# Editing a nanobody against an acidic site on an MGMT family protein

A surface crowded with carboxylates is awkward to bind, because each acid gives up water when covered and needs a polar partner or continued access to solvent. The site on this MGMT family protein from Glycomycetaceae posed that problem, with a glutamate-rich helix flanked by loops offering backbone carbonyls and small nonpolar patches.

Target sequence: MQEHEWSEQVEEVLNRLPEGTWTSYGELAELVGTGPRQVARFLAQGYGVANAFRVLRSNGTVSDGFRWSNPTYPDVHDALRCAGIRLSTNRVADSAQRLDAEELRELLKPDFEAHS

Starting nanobody (VHH): EVQLVESGGGLVQAGGSLRLSCAASGSIFSGYLMRWYRQAPGKQRELVASIISSGSTKYVDSVKGRFTISRDNAENTLYLQMNSLKPEDTAVYYCWDYPSRLATESYWGQGTQVTVSS

Backbone model:
Amino acid sequence: MQEHEWSEQVEEVLNRLPEGTWTSYGELAELVGTGPRQVARFLAQGYGVANAFRVLRSNGTVSDGFRWSNPTYPDVHDALRCAGIRLSTNRVADSAQRLDAEELRELLKPDFEAHS
Amino acid sequence: EVQLVESGGGLVQAGGSLRLSCAASGSIFSGYLMRWYRQAPGKQRELVASIISSGSTKYVDSVKGRFTISRDNAENTLYLQMNSLKPEDTAVYYCWDYPSRLATESYWGQGTQVTVSS
Repeated sequence: MQEHEWSEQVEEVLNRLPEGTWTSYGELAELVGTGPRQVARFLAQGYGVANAFRVLRSNGTVSDGFRWSNPTYPDVHDALRCAGIRLSTNRVADSAQRLDAEELRELLKPDFEAHS
Repeated sequence: EVQLVESGGGLVQAGGSLRLSCAASGSIFSGYLMRWYRQAPGKQRELVASIISSGSTKYVDSVKGRFTISRDNAENTLYLQMNSLKPEDTAVYYCWDYPSRLATESYWGQGTQVTVSS
């Protein structure tokens, strides 16, 4: 486990995002104890990190620096809608569908009782 | 698969109380992350309250101090106690559940109407 142990936690939680939910760079950073820019850099460099497109700015907008890992993928706003995320006419994701860091932690701890 | 059924809605005078229930059936009820949402006519569905496995709760500001989310894992039931109801609380109330660490699917109930008359 490298100094980026938090990157594995980010990958795990994103694999477990419930349908129709999104989160922010800041919430992921809070979850794993790093900064939002570090999370953004990791996701921009990640190879096949599931649901990376569902990580948005805290105000519900797609980051200006967002890039698909596979350039053949569709417009990110269409992908968000296909994932069940509601967008306003200004392309702002519905804040009621956002998960915060405390809720994201629930997704990481499916075997909380298995500490033996 | 999880099936969610809300109950306890109805017509109530302003200042009154209602207790909503959301019973889960079918699959094992995990209770890891659950929420109440509501949707007033012509508005987007909004978060009302959430509860996680530890029992920690969060509320939208407009209901703090008036509403209480709780759950009973033995009965596979989520509750919303609504006190000091106001006409602006009029909405269809939905429960939402993320019941299994084995899947990414979440589930919505069909909704229960709450109408608060002045």

Residues are numbered sequentially along each chain, not by an antibody scheme. All structures and all changes in binding came from computation, not experiment. Each variant carried one edit and was compared with the working design, the best one up to that point.

In the starting model, binder R35 and K58 formed salt bridges with the target's acids, while L33 and I52 lay against the helix. Binder W96 and Y98 rested on target P18.

## S106M

The CDR3 edit S106M was predicted to impair binding severely. The serine had only grazed target P18 and E19, and the methionine variant could not be docked with confidence. A longer side chain may not have fitted beside this loop, although such faint contacts explain little.

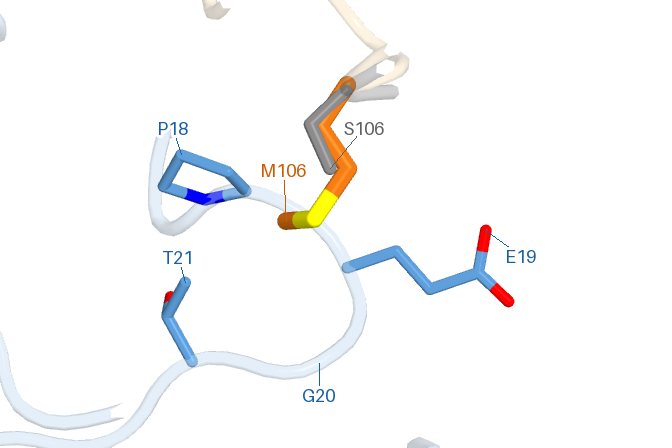
S106M overlaid on the earlier pose near target P18 and E19, with the old side chain gray, the new one orange and target residues blue. Throughout, dashed lines are the polar contacts of just the one model drawn; a bond that most other predictions lack is treated as absent in the text.

## L33W

With L33W in CDR1, predicted affinity fell sharply. The leucine had rested against target E103, whereas tryptophan left the model without a reliable binding position. The indole was probably too large for the space against the helix.

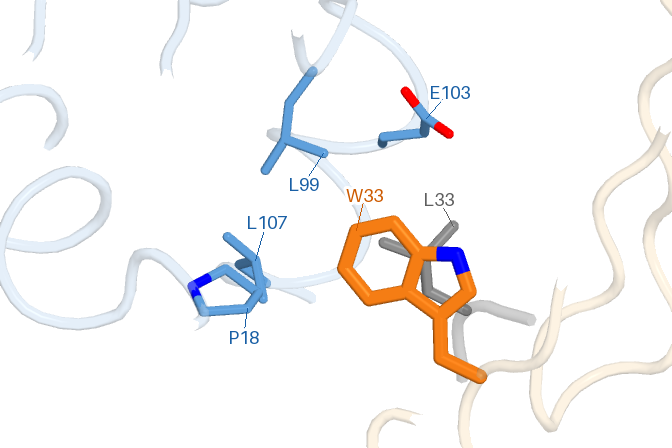
L33W with target P18, L99, E103 and L107.

## I52Q

The CDR2 edit I52Q made the modelled interface deteriorate greatly. Isoleucine had lain across target E102, E103 and E106, and no dependable pose emerged with glutamine. Although these partners are acidic, their side chains have nonpolar stems, which a compact hydrocarbon presumably covered better than a flexible amide.

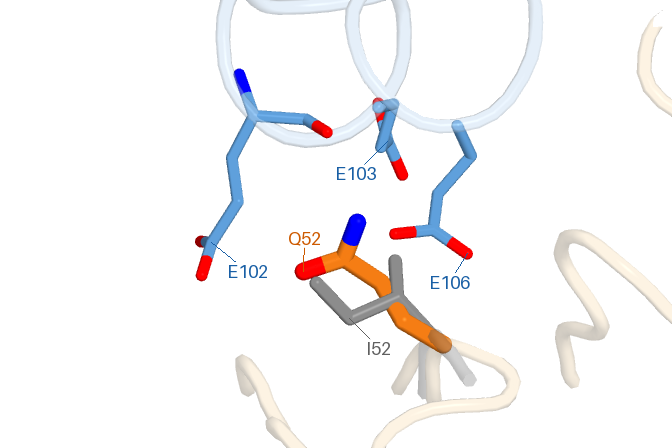
I52Q superposed on the earlier pose, beside target E102, E103 and E106.

## I52F

At the same position, I52F was predicted to impair binding, though less than glutamine had. The isoleucine's packing on the glutamates again gave way to an uncertain pose. Hydrophobicity alone was apparently insufficient, and a branched shape may have fitted better than a flat ring.

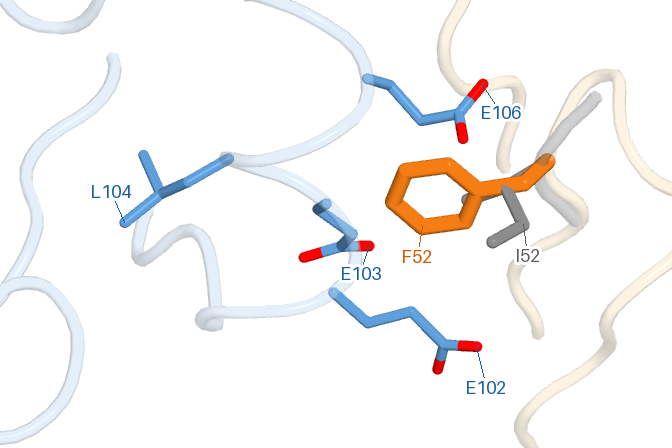
I52F superposed on the earlier pose, beside target E102, E103 and E106.

## Y32E

Predicted affinity dropped steeply with Y32E in CDR1. The tyrosine had made only glancing contact with target E106 and P110, yet the glutamate variant had no trustworthy placement. Losing the ring and adding negative charge near an acidic helix could both have contributed.

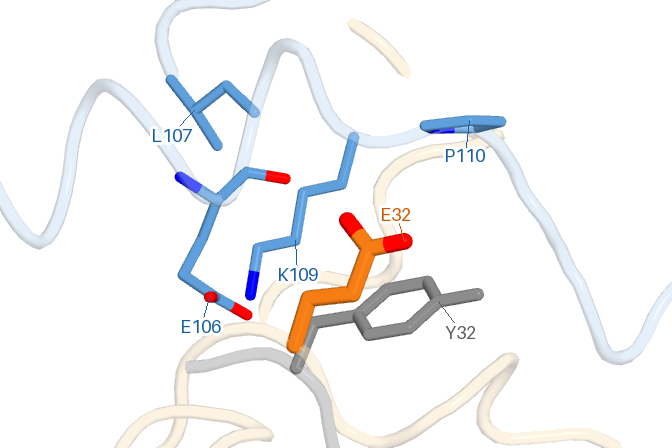
Y32E with target E106, K109 and P110.

## S50H

The CDR2 edit S50H left predicted binding essentially unchanged and was not kept. Histidine preserved the serine's hydrogen bond to target E103 and also packed against that residue, but framework Y37 lost its packing on target A96. The gain and loss may have cancelled.

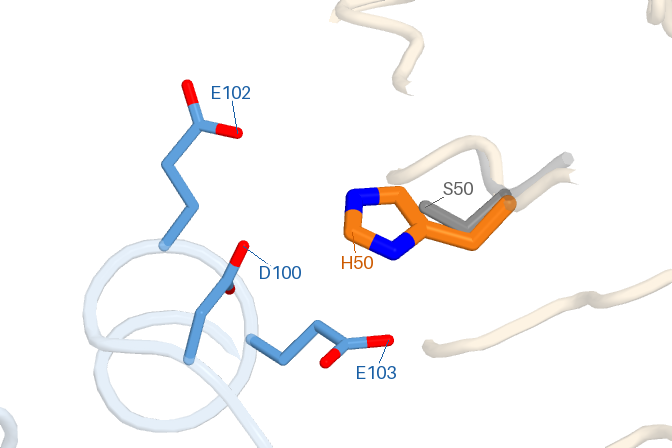
S50H with target D100, E102 and E103.

## S100R

With S100R in CDR3, predicted affinity rose sharply, and this variant became the working design. The serine had made no lasting contact. Arginine formed a salt bridge with target D111, hydrogen-bonded to the backbone of L107 and K109, and packed on R16 and L107.

Carbonyls at the end of a helix, with a carboxylate nearby, suit a guanidinium group well. This probably outweighed both the nearby positive charge of target R16 and the loss of binder R101's packing on target P110.

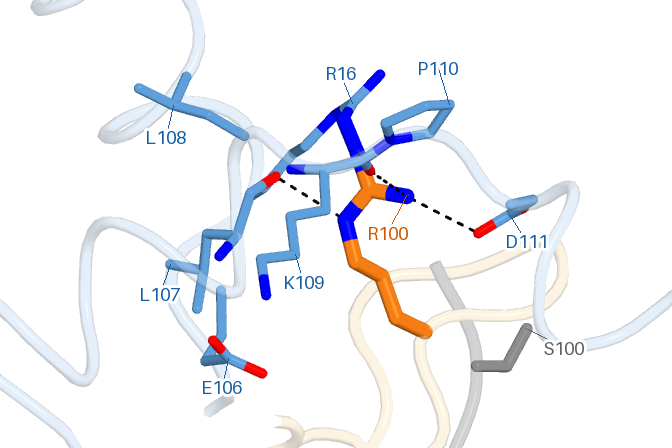
S100R with target R16, L107, K109 and D111.

## Y32S

The modelled interface deteriorated with the CDR1 edit Y32S. In the new working design, the tyrosine hydrogen-bonded to the backbone of target P110, whereas serine only brushed E106. Together with Y32E, this suggested that the tyrosine's reach mattered, beyond simply avoiding a negative charge.

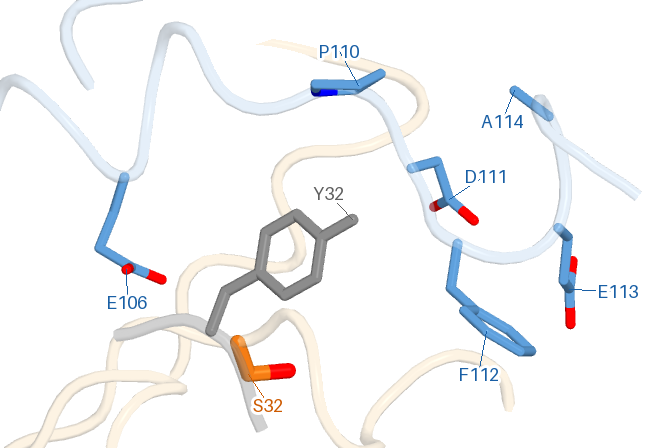
Y32S with target E106, P110 and F112.

## L33F

L33F in CDR1 was predicted to impair binding greatly. The ring extended the leucine's packing from target E103 to E106 and L107, but the nanobody shifted. Binder K58 gained a salt bridge with target E103, while binder R35 lost its hydrogen bonds to the backbone of target A96 and R98, and binder Y37 lost its bond to A96. The added bulk seemed to buy local contact at the expense of anchoring elsewhere.

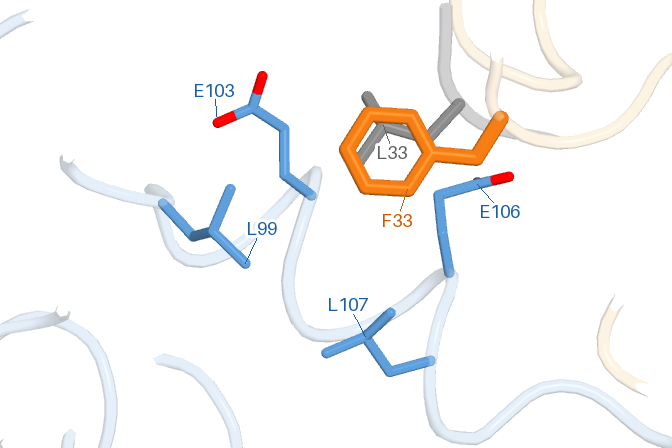
L33F with target L99, E103, E106 and L107.

## L33I

The CDR1 edit L33I was predicted to improve binding and joined S100R in the working design. Isoleucine kept the packing on target E103 and added E106. Being the same size as leucine but branched nearer the backbone, it probably fitted the helix more closely without displacing the nanobody.

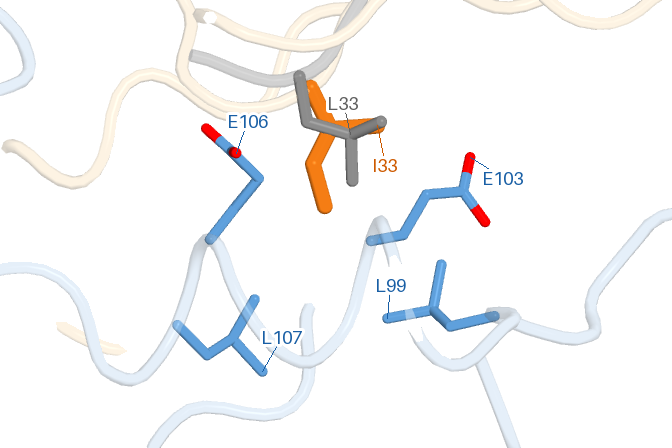
L33I with target L99, E103, E106 and L107.

## R100L

Predicted affinity fell with R100L in CDR3. In the working design, arginine now hydrogen-bonded to the backbone of target E106 and K109 and still paired with D111. Leucine merely packed on target R16. Relieving the like-charge approach to R16 apparently did not repay the lost polar bonds.

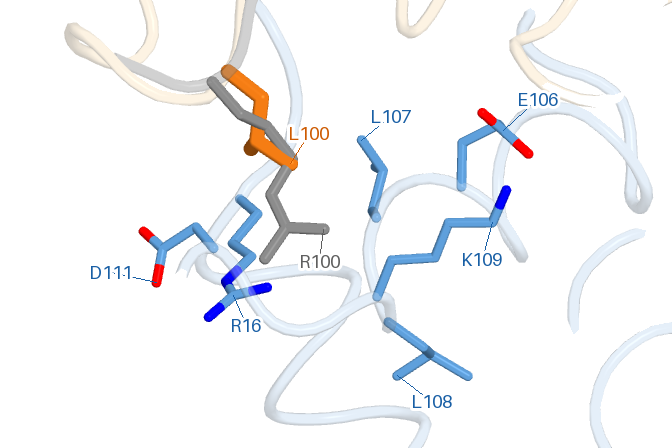
R100L with target R16, E106, K109 and D111.

## T104N

T104N in CDR3 made little difference to predicted affinity and was set aside. Asparagine retained the packing on target R16 and L17 and the backbone-to-backbone bond with E19, adding a hydrogen bond to the N15 backbone. Binder Y32 and R100 also gained packing on target F112 and L107, respectively. These extra contacts brought no clear benefit, perhaps because an exposed hydrogen bond largely replaces one to water.

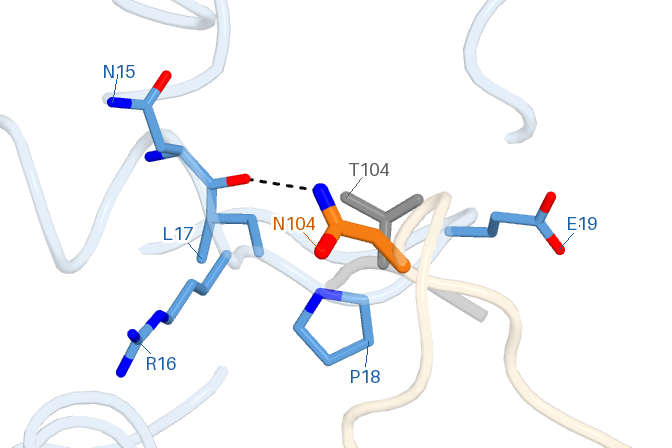
T104N with target N15, R16, L17 and E19.

## F29V

The modelled interface was about as good with F29V in CDR1, so the working design stood. Neither side chain touched the target consistently, which probably explained the tolerance. Binder I52 lost its packing on target E102 without evident cost.

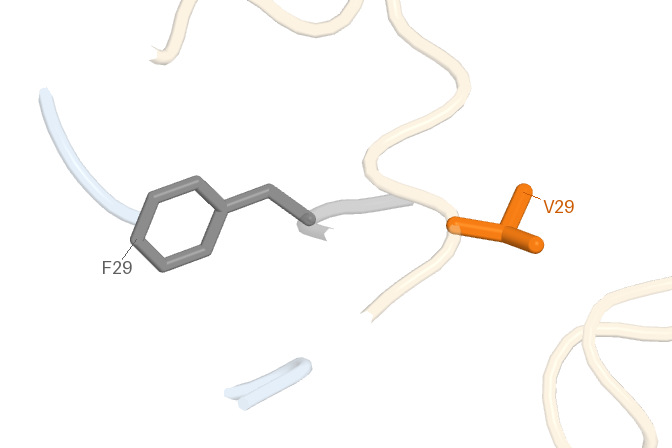
F29V with the old binder overlaid on the new pose and no target residue near enough to draw.

## S56G

Predicted affinity held level with the CDR2 edit S56G, which was not adopted. The serine by then only skimmed target E102, and glycine made no persistent contact. Binder S30 and Y32 gained packing on target F112, and binder S50 a hydrogen bond to E103, with no net advantage. The hydroxyl at position 56 appeared dispensable.

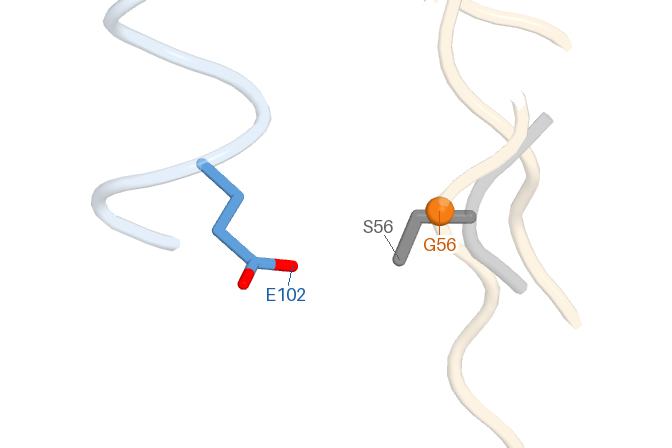
S56G with target E102.

## K58E

K58E in CDR2 was predicted to impair binding severely. The lysine had packed on target D100 and formed salt bridges with D100 and E102, whereas glutamate yielded no credible pose. Reversing the charge most likely turned attraction into repulsion.

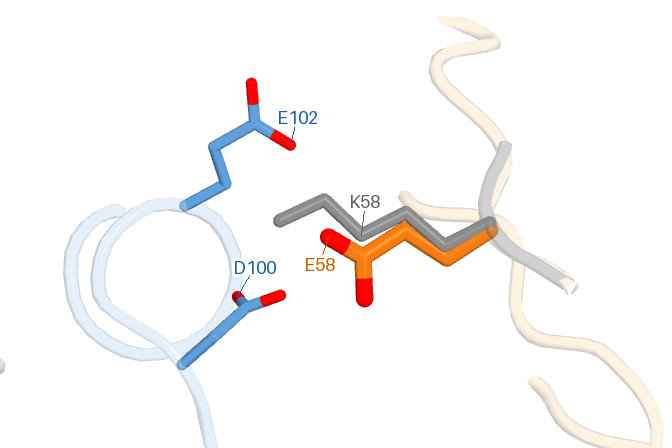
K58E superposed on the earlier pose, beside target D100 and E102.

## A103E

The binder's CDR3 edit A103E had no appreciable effect on predicted binding and was not retained. Alanine had scarcely reached target N15 and R16, and glutamate found no stable partner, even in R16. Binder R100 gained packing on target R16 and L107. The new charge was probably tolerated because it stayed in solvent.

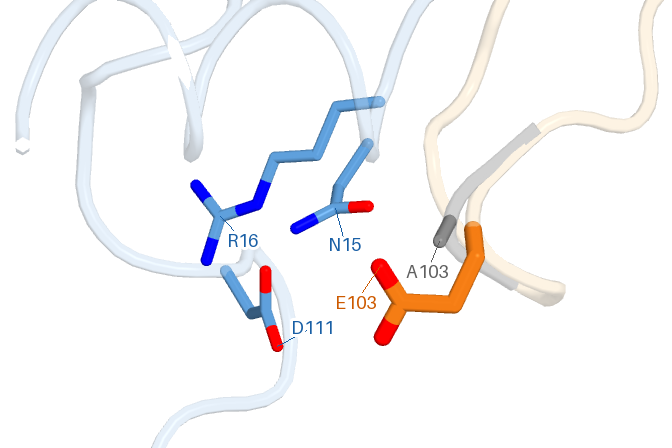
Binder A103E with target N15, R16 and D111.

## R100S

With the CDR3 reversion R100S, the modelled interface deteriorated. Serine made no sustained contact, forfeiting the salt bridge to target D111 and the bonds to the E106 and K109 backbone. Arginine's contribution therefore persisted alongside binder I33.

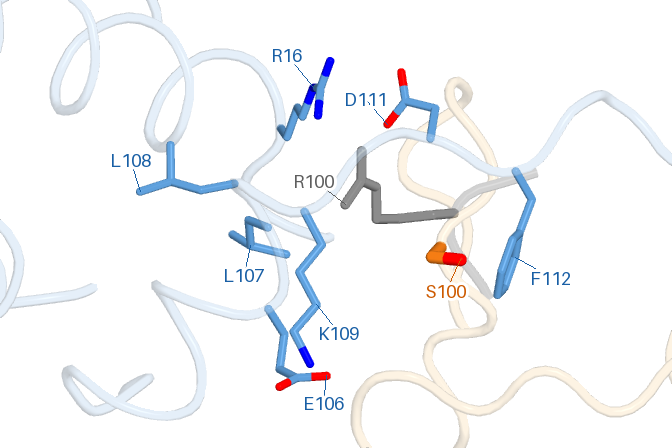
R100S with target R16, E106, K109 and D111.

## I33Y

Predicted affinity fell steeply with I33Y in CDR1. Isoleucine had packed on target E103 and E106, but the tyrosine variant had no well-supported pose. As with tryptophan and phenylalanine, the ring was probably too bulky here.

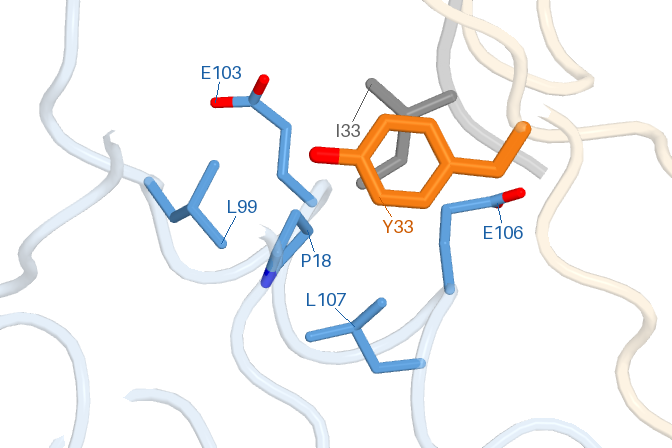
I33Y with target L99, E103, E106 and L107.

## The resulting design

The best design combined L33I and S100R. It had a confidently modelled interface and was predicted to bind far better than the starting nanobody.

Final sequence: EVQLVESGGGLVQAGGSLRLSCAASGSIFSGYIMRWYRQAPGKQRELVASIISSGSTKYVDSVKGRFTISRDNAENTLYLQMNSLKPEDTAVYYCWDYPRRLATESYWGQGTQVTVSS

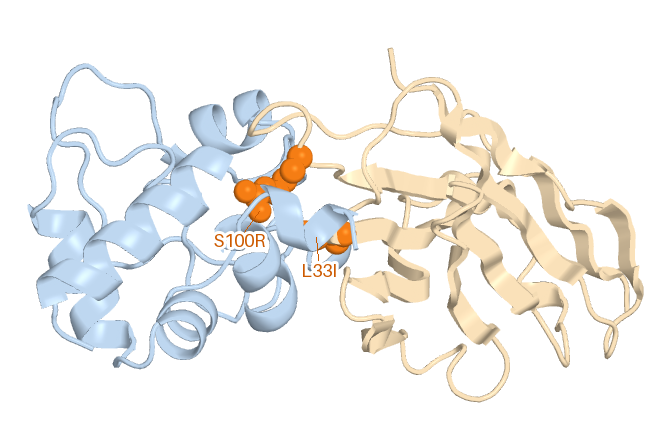
The final complex, with the target pale blue, the binder pale orange and side chains that differ from the start as orange spheres.

## What this target wants from a binder

The predictions favored long, positively charged side chains facing the target's acids: binder K58 against D100 and E102, and binder R100 against D111 and the nearby backbone. Over the stems of the helix glutamates, they favored compact, branched hydrocarbons, with isoleucine at both binder positions 33 and 52. Tyrosine was preferred at binder position 32.

Other contacts in the model were never edited, so their individual worth remained untested. Binder R35 paired with target E103 and, with Y37, held the backbone around target A96. Binder S53 hydrogen-bonded to target E106 and K109, and binder W96 and Y98 covered target P18.

The predictions disfavored aromatic rings at binder positions 33 and 52, glutamine at 52, acids at 32 and 58, serine at 32, shorter neutral residues at 100, and methionine at 106. Positions 29, 50, 56, 103 and 104 tolerated the edits tried but gained nothing clear. Added contacts alone did not ensure better predicted binding, particularly when they came at the cost of existing backbone hydrogen bonds.